The target is a CRISPR-associated protein from Bacillota.

Target sequence: MFINFSNHPHALWSAEQQTAAQRYGTVVDLAFPAIDPAADEAALDSLATVYADHILHLNPDAVLCQGECTFVYRVVQRLEAAGIPTLAACSRRKSQETTYPDGSTLKRSIFAFAGFRRYGSP

Starting antibody Fv, with heavy (HC) and light (LC) chains each numbered sequentially: VH: QVQLVQSGAEVKKPGASVKVSCKASGYTFTDTLINWMRQAPGQGLEWMGWIFNLNALTTYADKFQGRVTFTLDTSISTAYMELSRLRSDDTAVYYCARSVYGDTFYIAYWGQGTLVTVSS VL: DVVMTQSPLSLPVTLGQPASISCRSSQSLLNYAGINVLHWYLQKPGQSPQLLIYLASNRASGVPDRFSGSGSGTDFTLKISRVEAEDVGVYYCMQNNYFPYTFGQGTKLEIK

Co-folded model of the target and the binder:
């Protein structure tokens, strides 16, 4: 089982990201909670304990954990201590340029999936 | 004063379902865990799972997976436990209890218990 | 599942005497932060359980100081320095470091 603990349902991922996650097992979405900017550290510790306990009960092979960084740190700390590989999605920036029939152009930055990286140090 | 008040005792036949309510008062009914435990007559305590009252996230002990459902009605500060396909060994006192956060969470405040008797 | 083993299972005590209850877990209850995730409850006759000690050694609010908890890892002890009539009931240790959460089988404290 691969748990997607992020703000993006796995159905919306690129084919490359879906394939990379499926190598760990069936992908299951877990909705990432909204993090109140006014929450103190004790509240974040409590919330991280609840979610880490839930995730550990599911006994996943890997977890994508990506969102508000102070909360993510707390969740990753708990999961990695329990030996669960916890990952972030890496992106590569690409420029995309569109030329219109009148000769004008639009330049945009597009971010493409470049792989998973583990939070824990080998 | 934290209080958890449970619904009254119930008598059920095998194969039926039971729904126990747990009404909370004396604290804000958000960002807490409600645990469910049971105790068969003359026996010890058994943890059934918890529900997180922020978003109804649930965790069930494997033994009860597929038979138990936890729900919330946050408008009346009430949690519910429903156990289906009852059998005689489900006869027990069922407790709800609120967790408290410290360096980790721990079960602190218990309801008065609800006796569920399953008999033919 | 983590097995929680209490000793003794029956504890007759004379009023005013000390009492001691042992709890052993099948796995270490130290979490990632080095905290023992072990709790003690008292269930008085006809009542629901009440928290006595949380995280091995912390007394819950309103619990008399004659109750103390100690231990680490797999071995834990609840002590009552001087038993009173109101201490009668069944004592349970409980862990929530591992899934599922598990209780000891209970220790029934009685006055001789």
């Amino acid at each position: 089982m691969f748990i997607n603990f992020s703000n993006h349902p796995h159905a919306l991922w690129s084919a490359e990201q879906q394939t990379a996650a499926q190598r760990y097992g069936t992908v299951v979405d877990l909705a990432f909670p909204a993090i109140d900017p006014a929450a103190d550290e004790a509240a974040l510790d409590s919330l991280a304990t609840v979610y880490a306990d839930h995730i550990l009960h599911l006994n996943p092979d890997a977890v994508l954990c990506q969102g508000e960084c102070t909360f993510v740190y707390r969740v990753v700390q708990r999961l990695e201590a329990a030996g669960i590989p916890t990952l972030a999605a890496c992106s590569r920036r690409k420029s995309q340029e569109t030329t219109y029939p009148d000769g004008s152009t639009l330049k945009r930055s597009i971010f493409a999936f470049a792989g998973f990286r583990r939070y824990g140090s080998p | 004063q934290v209080q958890l008040v449970q619904s009254g005792a119930e008598v059920k036949k095998p194969g039926a379902s039971v729904k126990v309510s747990c009404k909370a008062s004396g604290y804000t009914f958000t960002d807490t865990l409600i645990n469910w435990m049971r105790q068969a007559p003359g026996q010890g305590l058994e943890w059934m799972g918890w529900i997180f009252n922020l978003n109804a996230l649930t965790t069930y002990a494997d033994k009860f997976q597929g038979r138990v459902t936890f729900t919330l009605d946050t408008s009346i500060s009430t949690a519910y436990m429903e156990l289906s396909r009852l059998r005689s060994d489900d006869t027990a006192v069922y407790y709800c209890a609120r967790s408290v956060y410290g360096d980790t969470f721990y079960i602190a405040y218990w309801g008065q218990g609800t006796l569920v008797t399953v008999s033919s | 599942d983590v097995v929680m083993t209490q000793s003794p299972l029956s504890l007759p005590v004379t009023l005013g005497q000390p009492a001691s209850i042992s709890c052993r877990s099948s796995q270490s209850l130290l979490n990632y932060a080095g905290i023992n995730v072990l709790h003690w409850y008292l269930q008085k006759p006809g009542q629901s359980p009440q928290l006595l000690i949380y995280l091995a050694s912390n007394r819950a609010s309103g619990v008399p100081d004659r109750f103390s908890g100690s231990g680490s890892g797999t071995d834990f002890t609840l002590k009552i320095s001087r038993v009173e009539a109101e201490d009668v009931g069944v004592y349970y240790c409980m862990q929530n470091n591992y899934f599922p959460y598990t209780f000891g089988q209970g220790t029934k404290l009685e006055i001789k």

All structures and effects on binding described here are computed predictions, not laboratory measurements.

## Mutant 1

The first mutant combines HC L33P, L57R and F105L. In the starting design, HC L33 rests on target V50, HC L57 on target Y51 and H54, and HC F105 on target T49 and D53. It scores far below the start, which remains the incumbent, and yields no reliable pose. Disturbing hydrophobic packing in all three heavy-chain loops is a plausible cause.

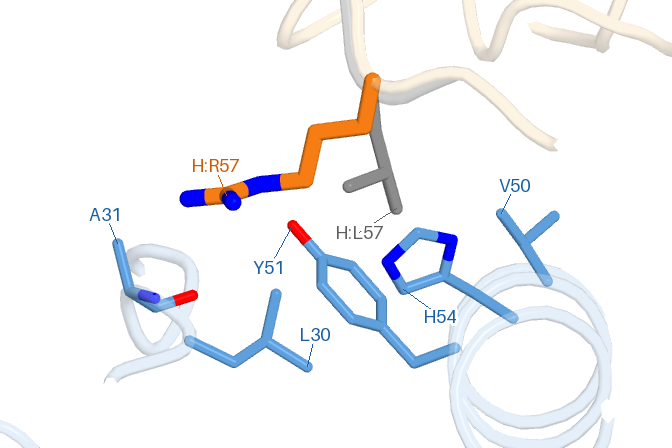
HC L57R is overlaid on the starting pose near target V50, Y51 and H54, with the old side chain gray, the new one orange and target residues blue. Each close-up shows one of several predicted models, with close polar atoms joined by dashes; some don't hold up in repeat predictions, and the text doesn't count them.

## Mutant 2

Two swaps alter CDR-H3: HC D103S, where aspartate has no steady partner, and HC F105M, where phenylalanine touches target T49 and D53. The mutant outperforms the start in silico and becomes the incumbent. Methionine keeps that packing, while the backbones of HC G102 and S103 hydrogen-bond to target T49. Removing a negative charge near target D45 may let the loop settle closer.

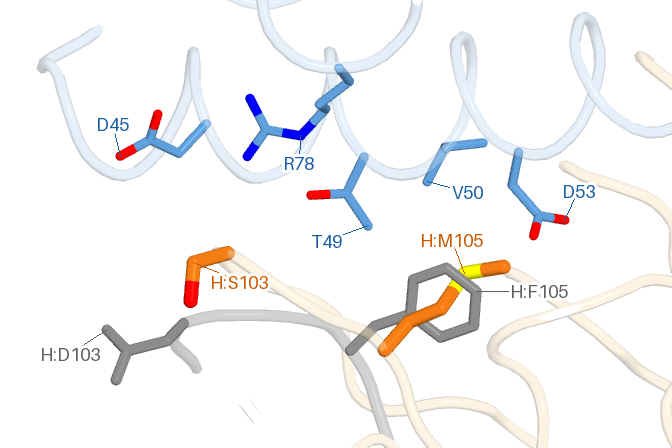
HC D103S and F105M are shown with target D45, T49 and D53.

## Mutant 3

HC M105F restores the phenylalanine beside target T49 and D53, while LC Y32F and A33R change CDR-L1. LC Y32 lies against target Q77, R78 and A81 and hydrogen-bonds to R78; LC A33 has no stable contact. The result scores far below the incumbent and cannot be placed confidently. Losing the tyrosine hydroxyl could contribute, but the contacts offer no firm explanation.

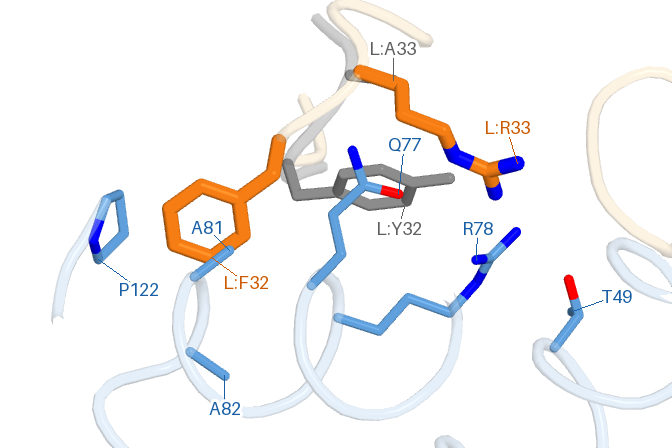
LC Y32F and A33R are overlaid on the earlier pose near target Q77, R78 and A81.

## Mutant 4

This mutant carries HC L57I with LC Y32R and N96S. The leucine touches target Y51 and H54, the tyrosine covers target Q77, R78 and A81, and the asparagine grazes target D53. It underperforms heavily in silico, with no dependable pose. Arginine might be repelled by target R78, and the branching of isoleucine may fit poorly.

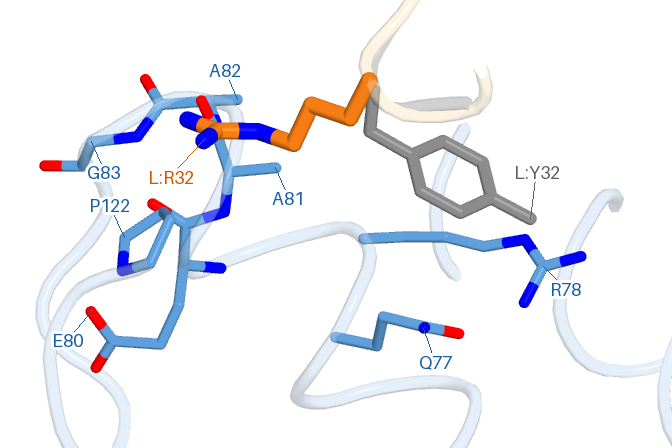
LC Y32R is overlaid on the earlier pose beside target Q77, R78 and A81.

## Mutant 5

HC N55L and T59N replace hydrogen-bond partners of target Y51 and H54, respectively, and LC F99N removes a ring lying against target L56 and H57. Together they score far below the incumbent, leaving the placement uncertain. Leucine's side chain cannot hydrogen-bond and asparagine offers less packing surface than phenylalanine, so both kinds of contact probably suffer.

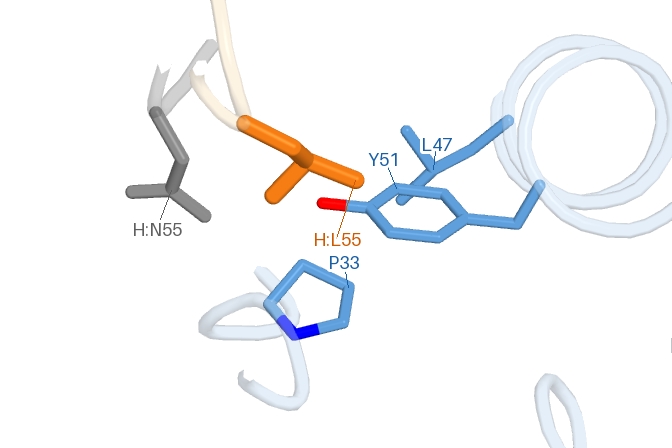
HC N55L is overlaid on the earlier pose near target P33, L47 and Y51.

## Mutant 6

The swaps are HC F52L, N55Q and Y101N. The phenylalanine sits on target L47 and V50, the asparagine bonds to target Y51, and the tyrosine contacts target S46 and V50. In silico, the mutant underperforms by a wide margin. No convincing complex emerges, possibly because two aromatic rings around target V50 disappear at once.

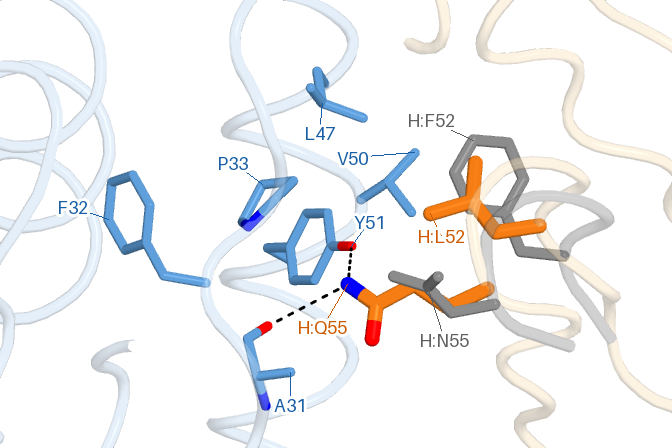
HC F52L and N55Q appear with target L47, V50 and Y51.

## Mutant 7

HC D31Y in CDR-H1 accompanies LC Y32F and A33R. Of the old residues, only LC Y32 steadily engages the target, at Q77, R78 and A81. This combination scores above the incumbent, and all three swaps are carried forward.

HC Y31 rests on target A43 and forms a backbone hydrogen bond to target S46. LC F32 keeps the ring packing, and LC R33 forms a salt bridge with target D45 despite the nearby positive charge of target R78. These gains apparently outweigh HC W50 losing contact with target D53 and H54. The same LC pair occurs in mutant 3, so the differing outcomes trace to the heavy chain.

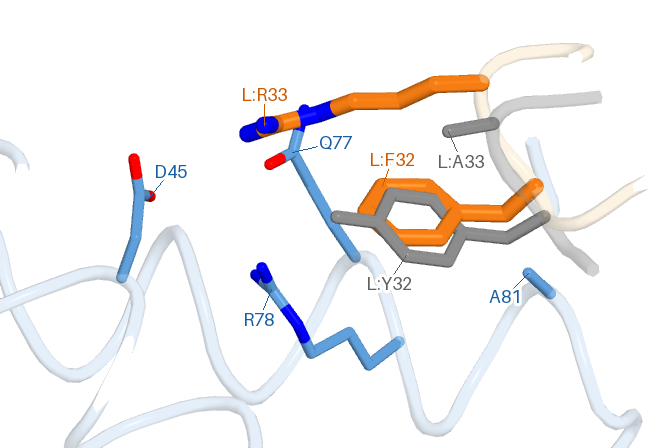
LC Y32F and A33R are shown with target D45, Q77, R78 and A81.

## Mutant 8

HC L57T, HC Y101H and LC F99H replace a leucine on target Y51 and H54, a tyrosine on target A42 and a phenylalanine on target H57. The mutant scores far below the incumbent and lacks a trustworthy pose. Threonine may be too short and polar to stand in for leucine, although its effect is not isolated.

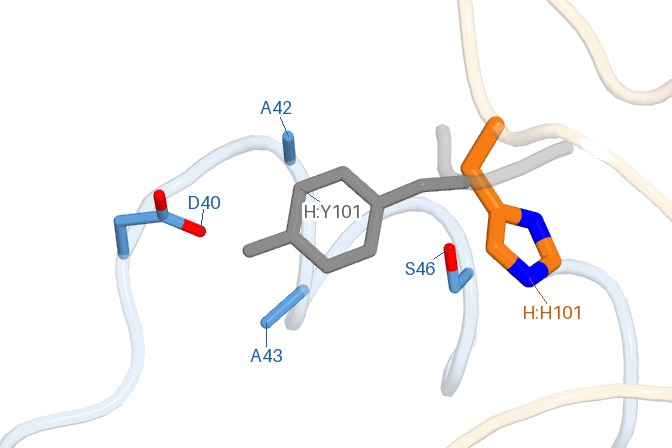
HC Y101H is overlaid on the earlier pose near target A42, A43 and S46.

## Mutant 9

HC L57H, T58A and S103Y come together. The leucine meets target Y51 and H54, the threonine brushes H54, and the serine contacts target D45 and T49. Underperformance in silico is severe, and the pose is unresolved. Tyrosine may crowd the close approach of CDR-H3. Every mutant replacing HC L57 also fares this poorly, suggesting that the leucine matters, though it never changes alone.

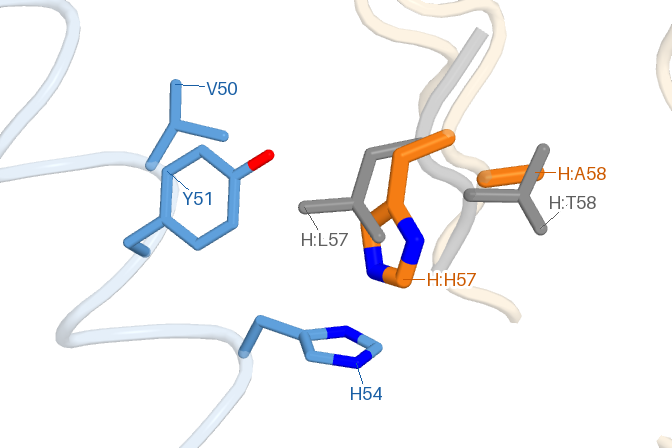
HC L57H and T58A are overlaid on the earlier pose beside target V50, Y51 and H54.

## Mutant 10

CDR-H3 receives HC Y101F, S103D and M105N. The tyrosine touches target A42, the serine target D45 and T49, and the methionine target S46, T49 and V50. The mutant scores below the incumbent. HC F101 lies on target S46 and V50, but HC N105 makes only glancing contact and HC Y31 loses its hold. HC D103 sits near target D45, so repulsion and thinner packing are likely costs.

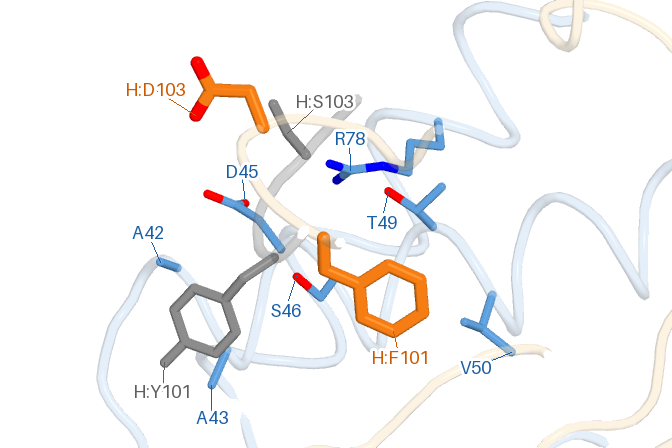
HC Y101F and S103D appear with target D45, S46, T49 and V50.

## Mutant 11

HC N55D changes the partner of target Y51, HC S103E the residue beside target D45 and T49, and HC M105F the one covering target S46, T49 and V50. The mutant scores about level with the incumbent, which is retained. Aspartate preserves the hydrogen bond and phenylalanine the packing, while glutamate finds no steady partner. HC Y101 moves onto target D45, S46 and T49, perhaps offsetting lost backbone hydrogen bonds.

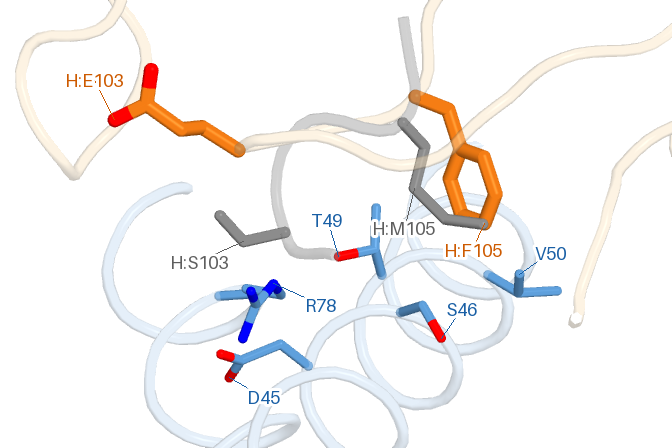
HC M105F and S103E are shown with target D45, S46, T49 and V50.

## Mutant 12

Here HC M105F is combined with HC L54Y and LC F99H. The methionine covers target S46, T49 and V50, the leucine just reaches target L47, and the LC phenylalanine leans on target H57. The mutant outperforms the incumbent in silico and replaces it.

LC H99 packs against and hydrogen-bonds to target D53 and H57, and HC W50 regains its bond to D53. HC F105 keeps the methionine's contacts, while HC Y54 only skims target A34. A polar ring suited to this polar patch is the likeliest gain, though the histidine is not tested alone and does not rescue mutant 8.

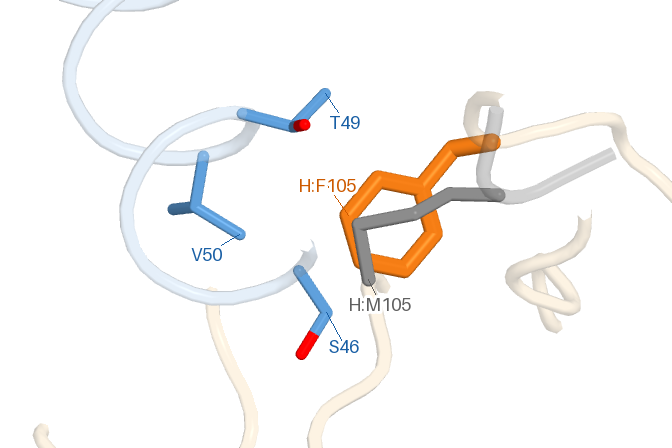
HC M105F is shown against target S46, T49 and V50.

## Mutant 13

HC W50R replaces a tryptophan that spans target V50, D53 and H54, and LC R33Y replaces the salt-bridge partner of target D45. The pair scores far below the incumbent. HC R50 forms a salt bridge with target D53 and LC Y33 rests on target R78, but HC T58 and T59 lose contacts at target H54 and H57. The new charge pair seemingly cannot repay the loss of the broad ring and the earlier bridge.

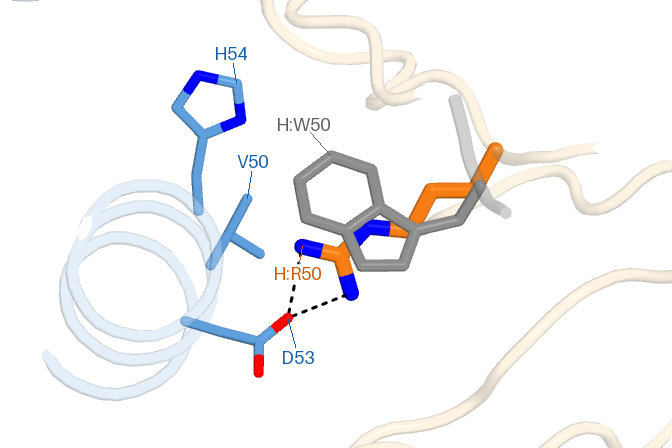
HC W50R appears with target V50, D53 and H54.

## Mutant 14

HC Y31V, LC F32E and LC H99K each remove a ring: from target A43 and L47, from target Q77, R78 and A81, and from target D53 and H57, respectively. The mutant underperforms greatly in silico. Valine still reaches target A43, but lysine touches target H57 without hydrogen bonds, and glutamate lands near target D53. HC W50 also loses contacts, pointing to repulsion and a disrupted network around that aspartate.

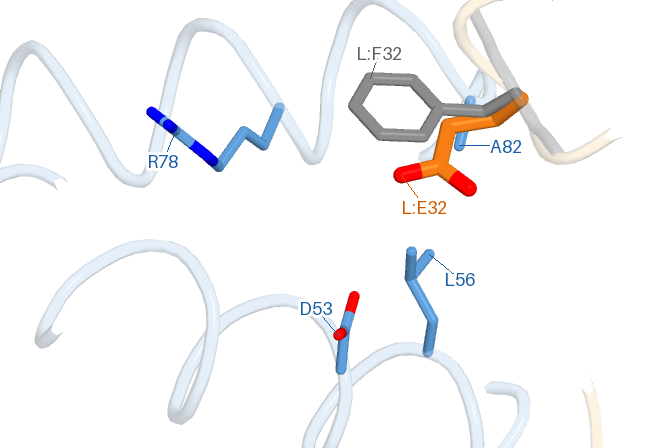
LC F32E is shown near target D53, R78 and A82, with the earlier binder overlaid on the new pose.

## Mutant 15

HC W50Y joins LC F32E and R33N. The tryptophan covers target V50, D53 and H54, the phenylalanine covers target Q77, R78 and A81, and the arginine pairs with target D45. This set scores far below the incumbent. Tyrosine retains only target D53, glutamate only target A81, and asparagine has no stable partner. Reduced packing and the missing salt bridge probably share the blame.

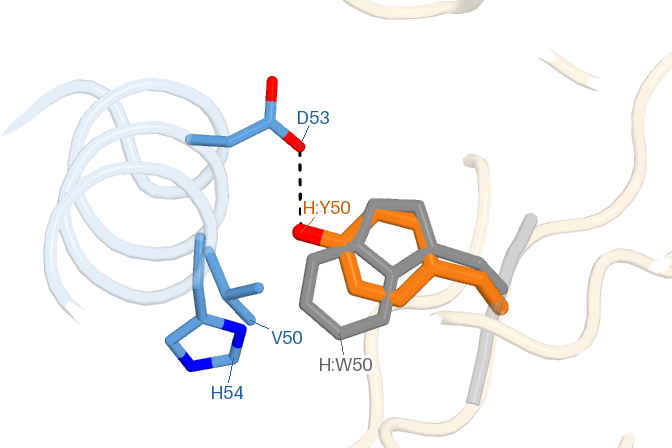
HC W50Y is shown beside target V50, D53 and H54.

## Mutant 16

The swaps are HC Y101T with LC R33H and H99Y. The old tyrosine lies along target D45, S46 and T49, the arginine pairs with D45, and the histidine bonds to target D53 and H57. The mutant underperforms in silico. In a shifted pose, HC T101 touches only target T49, LC H33 disengages, and LC Y99 bonds to target H54. The longer LC ring may displace the binder, as HC L33 and W50 both leave target V50.

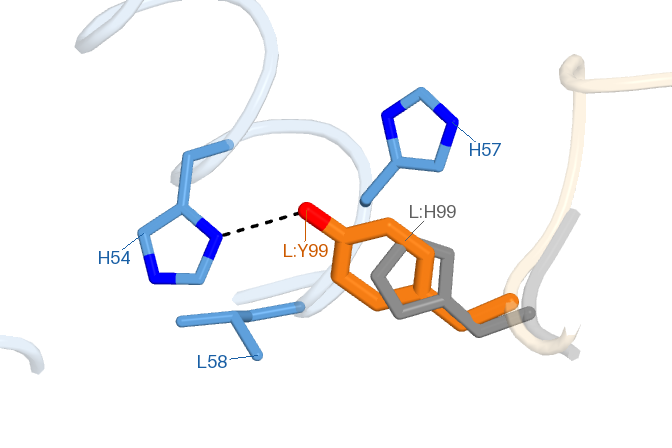
LC H99Y is shown near target H54, H57 and L58, with the earlier binder overlaid on the new pose.

## Mutant 17

HC T59V replaces a threonine that bonds to target H54 and touches H57, while HC F105I replaces the ring over target S46, T49 and V50. The mutant scores far below the incumbent. Valine meets target H54 without a hydrogen bond, isoleucine contacts target T49, V50 and D53, and HC Y101 slips off target D45 and T49. The missing hydroxyl and rearranged CDR-H3 packing may both contribute.

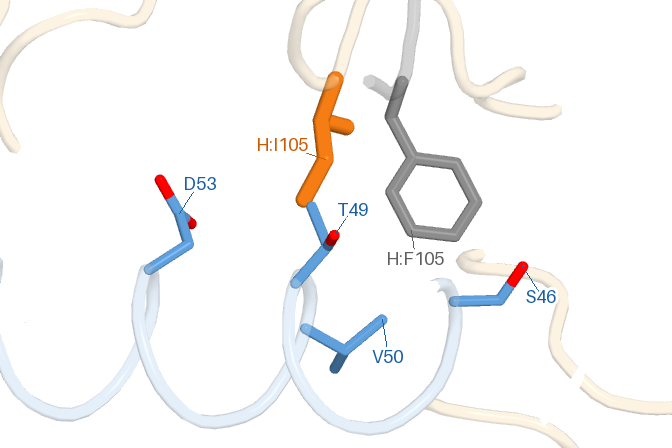
HC F105I appears with target S46, T49, V50 and D53.

## Overall ranking and target preferences

Mutant 12 is the best design and scores far above the start. It carries HC D31Y, L54Y and D103S with LC Y32F, A33R and F99H; HC 105 is back to phenylalanine.

Final sequence: VH: QVQLVQSGAEVKKPGASVKVSCKASGYTFTYTLINWMRQAPGQGLEWMGWIFNYNALTTYADKFQGRVTFTLDTSISTAYMELSRLRSDDTAVYYCARSVYGSTFYIAYWGQGTLVTVSS VL: DVVMTQSPLSLPVTLGQPASISCRSSQSLLNFRGINVLHWYLQKPGQSPQLLIYLASNRASGVPDRFSGSGSGTDFTLKISRVEAEDVGVYYCMQNNYHPYTFGQGTKLEIK

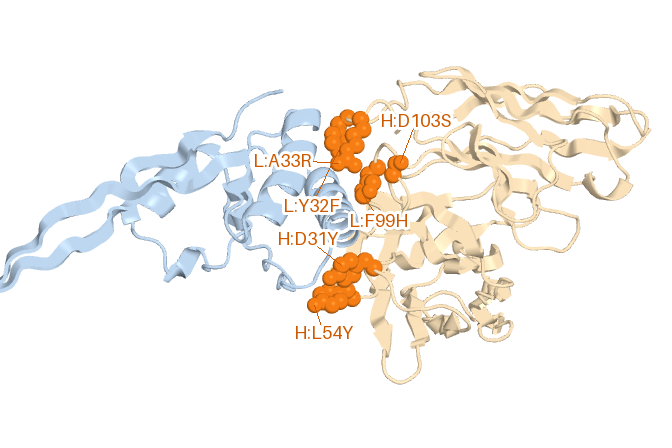
The final complex shows the target in pale blue, the binder in pale orange and side chains that differ from the start as orange spheres.

The predictions favor a binder that covers the target helix from A43 to H57. Hydrophobic or aromatic side chains at HC Y31, L33, W50, F52 and L57 suit the face around target L47, V50 and Y51. HC Y101 and either phenylalanine or methionine at HC 105 cover target S46 and T49, beside a small, neutral HC S103.

Target D53, H54 and H57 favor hydrogen-bonding partners, supplied by HC W50 and T59 and LC H99 and Y101. Target Y51 accepts asparagine or aspartate at HC 55. An aromatic LC 32 suits the neighboring helix at target Q77, R78 and A81, and arginine at LC 33 complements target D45.

Because the swaps come in groups, these preferences remain inferences. The predictions disfavor aspartate at HC 103, charged residues at LC 32, replacing HC L57 or T59, and trading the broad interface rings for side chains that cover less of the target.